# A nanobody against an actinomycete heme-binding protein

The nanobody covers a mostly helical surface of a heme-binding protein from Actinomycetes. Leucines, alanines, a valine and a phenylalanine make up much of this patch, alongside a glutamine and a loop carrying a lysine and an arginine.

Target sequence: MTALSQALAIVEHVRTSAEESGLRVSCSVVDAQGHEIVTMRMDRATWFTPGIARVKAQTAAALKRDTSALGALREAFPDLLDQVGEQLSFTPTTLSGGVIHASGVAVGVSGAHPDQDVSLAKGAIAHVLDG

Starting nanobody: QVQLVQSGGGLVQAGGSLRLSCAASVRISSLLIMGWYRQAPGKQRELVADIMAGIGANYADSGKGRFTISRDNAKNTVYLQMNRLKPEDTAVYYCHALYLSRGLKEAWGQGTQVTVSS

Here is the predicted structure of the unmutated complex.
Amino acid sequence: MTALSQALAIVEHVRTSAEESGLRVSCSVVDAQGHEIVTMRMDRATWFTPGIARVKAQTAAALKRDTSALGALREAFPDLLDQVGEQLSFTPTTLSGGVIHASGVAVGVSGAHPDQDVSLAKGAIAHVLDG
Amino acid sequence: QVQLVQSGGGLVQAGGSLRLSCAASVRISSLLIMGWYRQAPGKQRELVADIMAGIGANYADSGKGRFTISRDNAKNTVYLQMNRLKPEDTAVYYCHALYLSRGLKEAWGQGTQVTVSS
């Protein structure tokens, strides 16, 4: 399965799962080097959610960690993420919803409650990459 | 440029243990992430375990419960203790560091073979 085919399967899994739960989200998939592969916005997901999903995915890929875990990093080193952002094309986020797989593929979801964003991303990763 | 020098590894029977070591050319407290990846023949390199500054250890499912990552700041060294080894743990293991130096940079160790025989 190609990287694009995997990414398309990931966003489709997020879309169908979100629809089943009455949620409207955006989802972005990036490779281990942080290159965007696909970003999907569900109909009626708020206009800014694709950008947030993208930043969540890019952050997880760049820092090799789920974004939900990066709050502690900000506490330990308050200026580090801003310093990293100065060297990147985006500012890293500590918002939950960016999830990384052991292969380095990262998925960002935005538009629902933080726990739901994470669950959608993890469910799609498990189905497509671990299944 | 951060240099990572690995030691440890080798041949062990299933059920056995090995400890991998990775020494850094800089203080490991200045590294954002230090940890281990592995690559079996014909497979993609995958995370095994790492430690992120201020956060702690993270483990991939493949070794969770059997592997322990630790650091010794005085020796600038990170260790991977691998217990209850299985033949499927056979791979080249690579030490990895992520650090900030005019951008995010990565360093890799030279690799060490771990072979688990049944």

All the structures are predicted, and the binding outcomes are computed from their interfaces rather than measured. Numbering runs sequentially along each chain and follows no antibody scheme. Each variant is made from and compared with the current lead, initially the starting design.

1. L32W and I33F enlarge two CDR1 residues that rest against target L73 and K64, respectively. The pair is predicted to impair binding severely, and no reliable complex emerges. The aromatic rings may be too bulky here, though either substitution could be responsible.

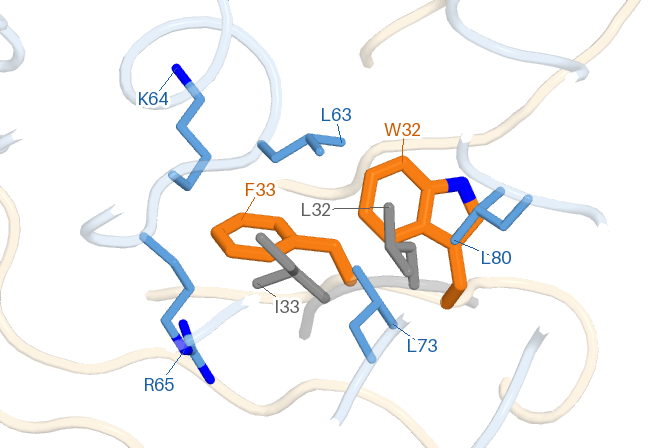
L32W and I33F near target K64, L73 and L80, with old side chains in gray, new ones in orange and target residues in blue. Only one of the repeated predictions is pictured each time, with dashes for its possible hydrogen bonds; only those that persist from model to model count as bonds in the text.

2. L104Y replaces a CDR3 leucine lying against target A62, L63 and V84. Predicted affinity is lower, so the leucine stays. The tyrosine hydrogen-bonds to the backbone of target A62, touches L88 and makes a backbone hydrogen bond with Q87. However, it leaves target L63 and V84, and binder L98 also loses L63, so the lost hydrophobic packing may outweigh the new bonds.

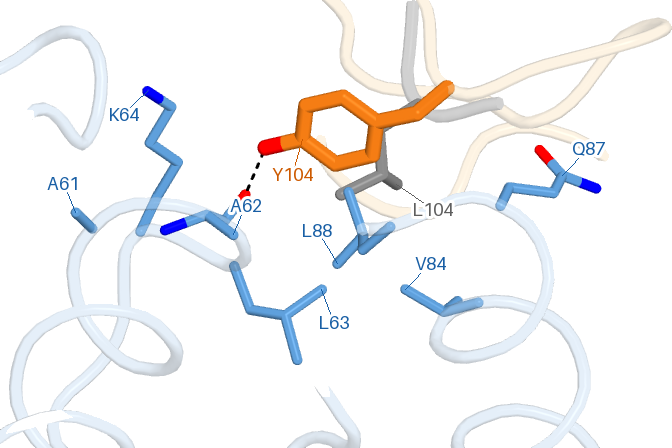
L104Y among target A62, L63, V84, Q87 and L88.

3. I33N alters the contact with target K64, while M52E replaces a CDR2 methionine nestled among target L63, R65, L70 and L73. This variant is predicted to bind far more weakly and has no dependable placement. Glutamate could in principle pair with the arginine, but burying a charge among leucines is probably costly, and I33N may contribute too.

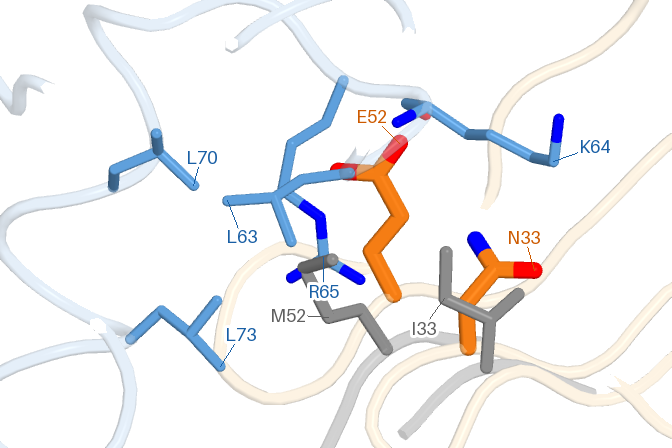
M52E and I33N beside target L63, K64, R65, L70 and L73.

4. A53R replaces a CDR2 alanine touching target F77, and G103R a CDR3 glycine that only grazes target Q87. Together they are predicted to boost binding, and the variant becomes the current lead. Binder R53 lies against F77, R103 against Q87, and neighboring R102 gains a backbone hydrogen bond with Q87, although binder I55 loses target L70. The longer side chains plausibly cover more surface, but their contributions cannot be separated.

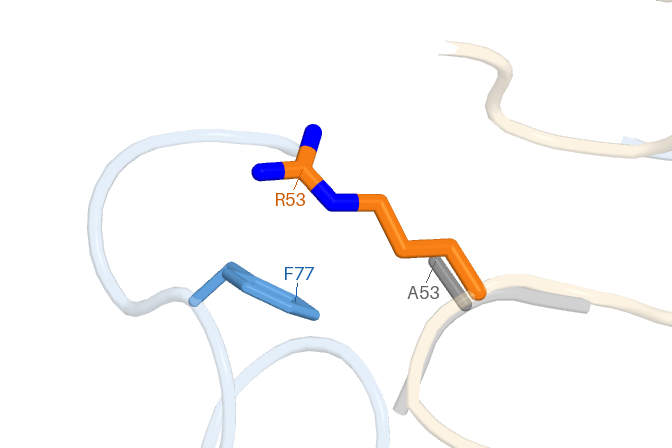
A53R next to target F77.

5. R103K exchanges the arginine resting on target Q87 for another positive residue. Predicted affinity is essentially unchanged, and arginine is retained. The lysine hardly reaches Q87, which suggests that close packing by this side chain adds little.

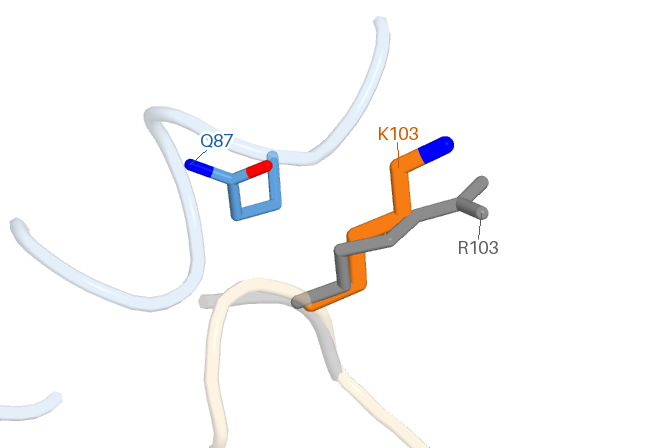
R103K next to target Q87.

6. L104Y is now made in the lead carrying both new arginines, where the leucine packs only against target V84. The substitution is predicted to improve binding and is carried forward. Tyrosine again hydrogen-bonds to the target A62 backbone, packs against A62 and L88, and forms a backbone hydrogen bond with Q87. Binder I55 regains target L70, while binder L98 loses target L63 and binder R102 loses its bond to Q87. The leucine has fewer contacts to surrender than in variant 2, which may explain the reversal.

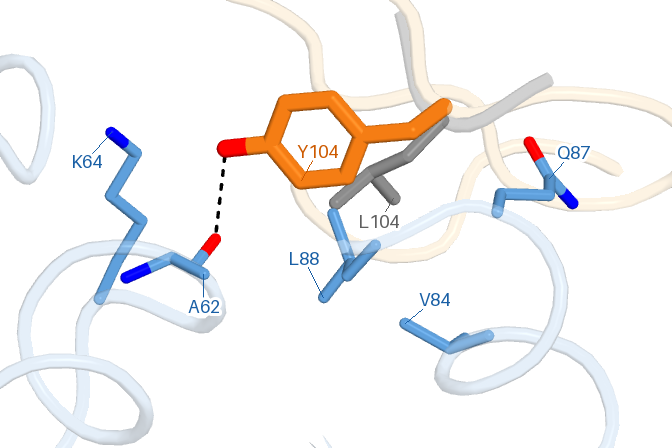
L104Y among target A62, V84, Q87 and L88.

7. G56T and N58D change two CDR2 residues at target R65, where the glycine makes a backbone hydrogen bond and the asparagine packs. The combination is expected to hurt badly and is dropped. Both new residues only skim R65, and added contacts elsewhere, to target L63, L73 and L80, fail to compensate. The aspartate forms no salt bridge despite its positive neighbors, and threonine may disfavor a backbone shape that glycine allows.

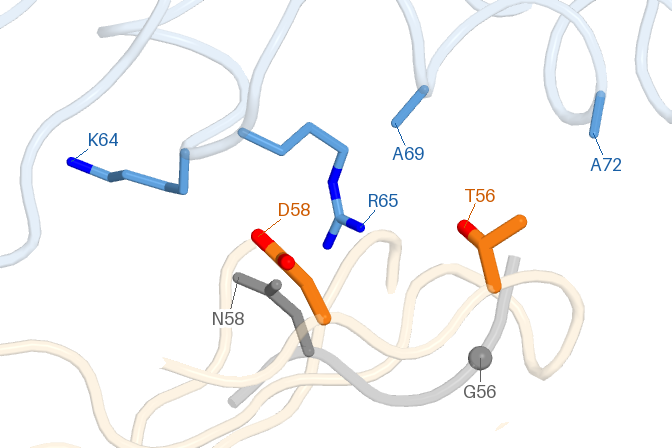
G56T and N58D near target K64, R65 and A72.

8. I55V shortens a CDR2 residue touching target L70 and L73, and L100I reshapes a CDR3 residue touching target V84. Predicted affinity is higher, making this the current lead. Binder V55 sits against target A72 and L73. Binder I100 spans target L80 and V84, and both it and binder R103 gain backbone hydrogen bonds with Q87. A closer fit of CDR3 is a plausible reason, though the valine may also help.

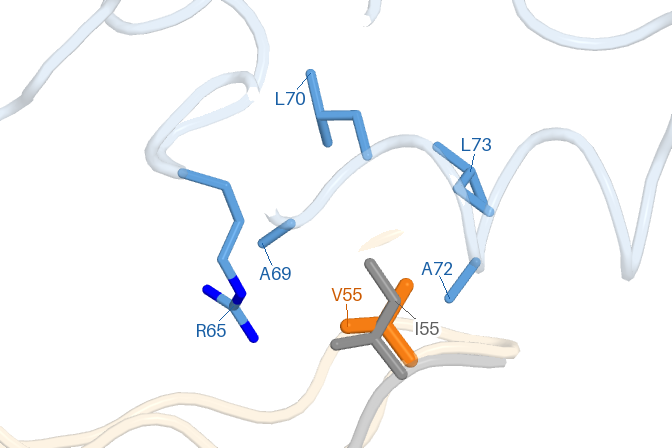
I55V beside target L70, A72 and L73.

9. M52D replaces the methionine, now in contact with target L63, R65 and L70. This single substitution is predicted to diminish binding sharply, leaving no trustworthy pose. As variant 3 also suggests, an acidic group seems a poor replacement for a flexible, nonpolar chain among these leucines.

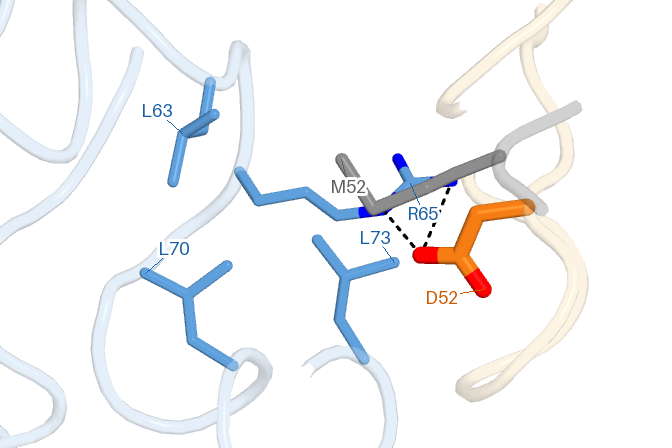
M52D among target L63, R65, L70 and L73.

10. R53I changes the residue on target F77, and I100L reverts the isoleucine that engages target L80, V84 and Q87. The variant is predicted to bind more weakly and is set aside. Binder I53 still meets F77, but L100 keeps only V84, and the backbone bonds from binder positions 100 and 103 to Q87 disappear. This fits a preference for isoleucine at 100, without excluding a cost from R53I.

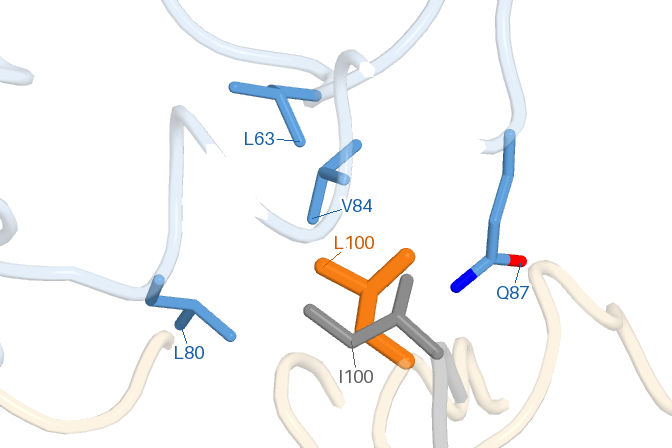
I100L beside target L80, V84 and Q87.

11. R53K and N58Y replace residues packed against target F77 and R65, respectively. The pair is expected to hurt, so the lead stands. Lysine maintains the F77 contact, but the tyrosine scarcely meets R65, and binder Y104 loses packing with target Q87. As in variant 7, a loosened hold on R65 may be part of the cost.

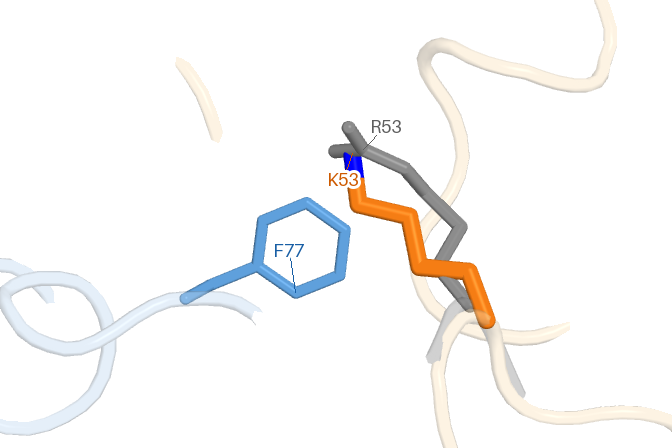
R53K next to target F77.

12. G56P replaces the glycine hydrogen-bonded to target R65, and I100D the isoleucine lying on target L80 and V84. Predicted affinity is far lower, with no reliable complex to inspect. Proline restricts the backbone and lacks an amide hydrogen, while aspartate brings charge to a nonpolar patch, so either could be disruptive.

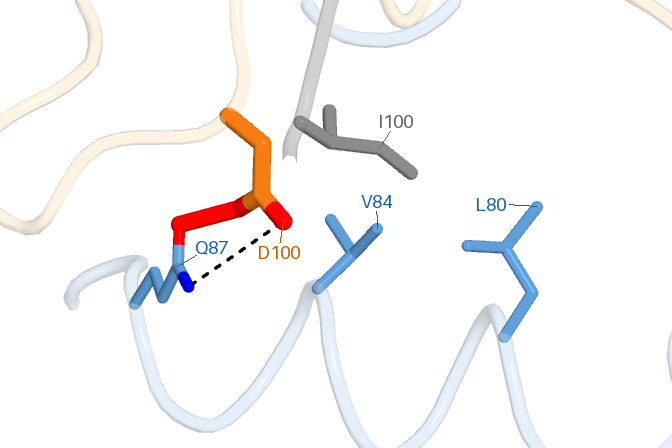
I100D near target L80, V84 and Q87.

13. I51V trims a CDR2 residue with only a glancing contact to target R65, and R53S shortens the arginine on target F77. Predicted binding is about the same, and neither is adopted. Valine remains peripheral and serine still touches F77, so arginine appears dispensable here. Binder I100 loses its backbone bond to target Q87 and binder Y104 its packing there, suggesting that neither contact is decisive.

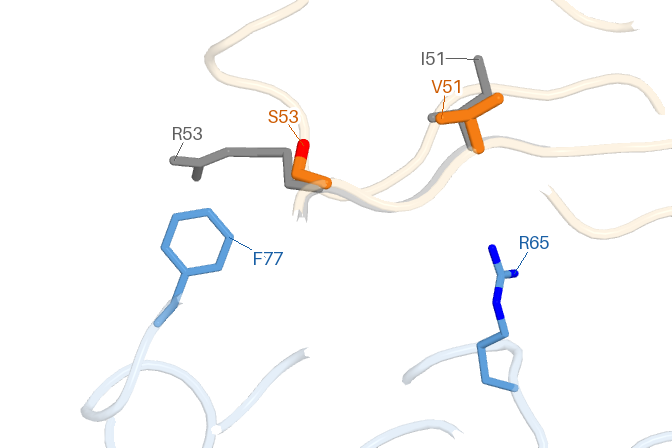
R53S and I51V with target F77 and R65.

14. R102K swaps a CDR3 arginine that just brushes target Q87. The change is expected to make little difference, and the lead is kept. Lysine is similarly marginal, as befits a position at the rim, and binder Y104 again loses its Q87 packing without evident cost.

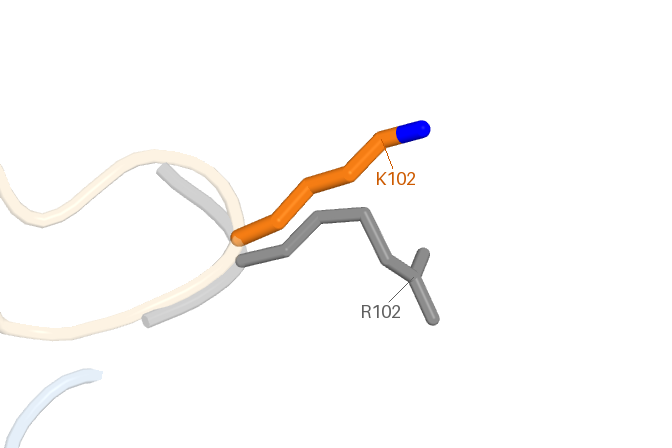
R102K, with no target residue close enough to be drawn.

15. L32I alters the CDR1 leucine on target L73, and R53L the arginine on target F77. These substitutions are predicted to impair binding and are not kept. Binder L53 retains F77, while I32 contacts target L80 instead of L73, and binder I100 loses both L80 and its backbone bond to Q87. Disturbed packing around the target leucines is a possible cause, although R53L may share the blame.

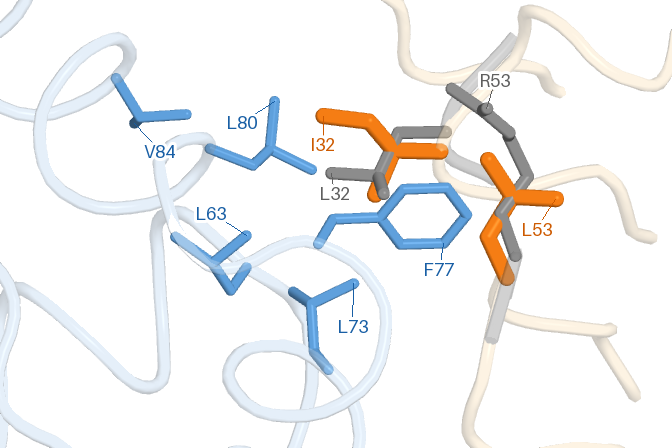
L32I and R53L near target L73, F77 and L80.

The best design overall is variant 8, which carries A53R, I55V, L100I, G103R and L104Y. It has a confidently modelled interface and is predicted to bind far more tightly than the starting nanobody.

Final nanobody: QVQLVQSGGGLVQAGGSLRLSCAASVRISSLLIMGWYRQAPGKQRELVADIMRGVGANYADSGKGRFTISRDNAKNTVYLQMNRLKPEDTAVYYCHALYISRRYKEAWGQGTQVTVSS

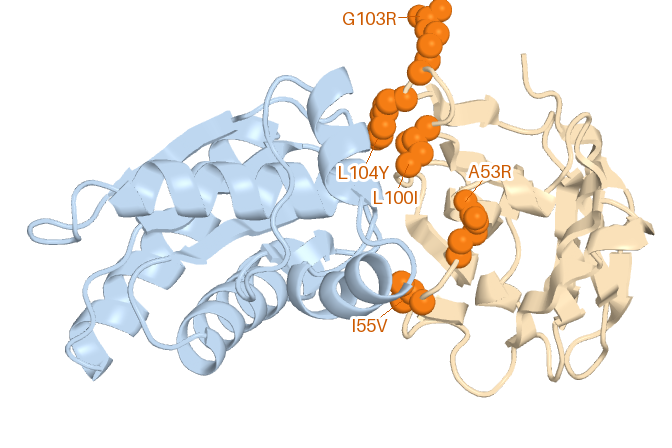
The final complex, with the target in pale blue, the binder in pale orange and side chains that differ from the start as orange spheres.

For this target, the predictions favor nonpolar side chains of moderate size over the hydrophobic patch: binder M52 against target L63 and L70, binder L32 and V55 against L73, and binder I100 across L80 and V84. Polar contacts surround this core. Binder D50 and E106 form salt bridges with target R65 and K64, and framework L47 pairs backbones with target A102, though none of these is tested by substitution. The favored design also keeps binder I33 on target K64, and binder G56 and N58 at target R65.

In CDR3, the predictions favor a tyrosine at 104 that hydrogen-bonds to the target A62 backbone, but the gain appears only once A53R and G103R are present. Binder positions 102 and 103 each accept lysine as well as arginine. At binder position 53, arginine or serine suits target F77, while the other replacements appear only in paired changes with lower predicted affinity. The clearest thing to avoid is an acidic residue at binder position 52. Paired substitutions also caution against aromatics at 32 and 33, aspartate at 100, and replacing G56 or N58.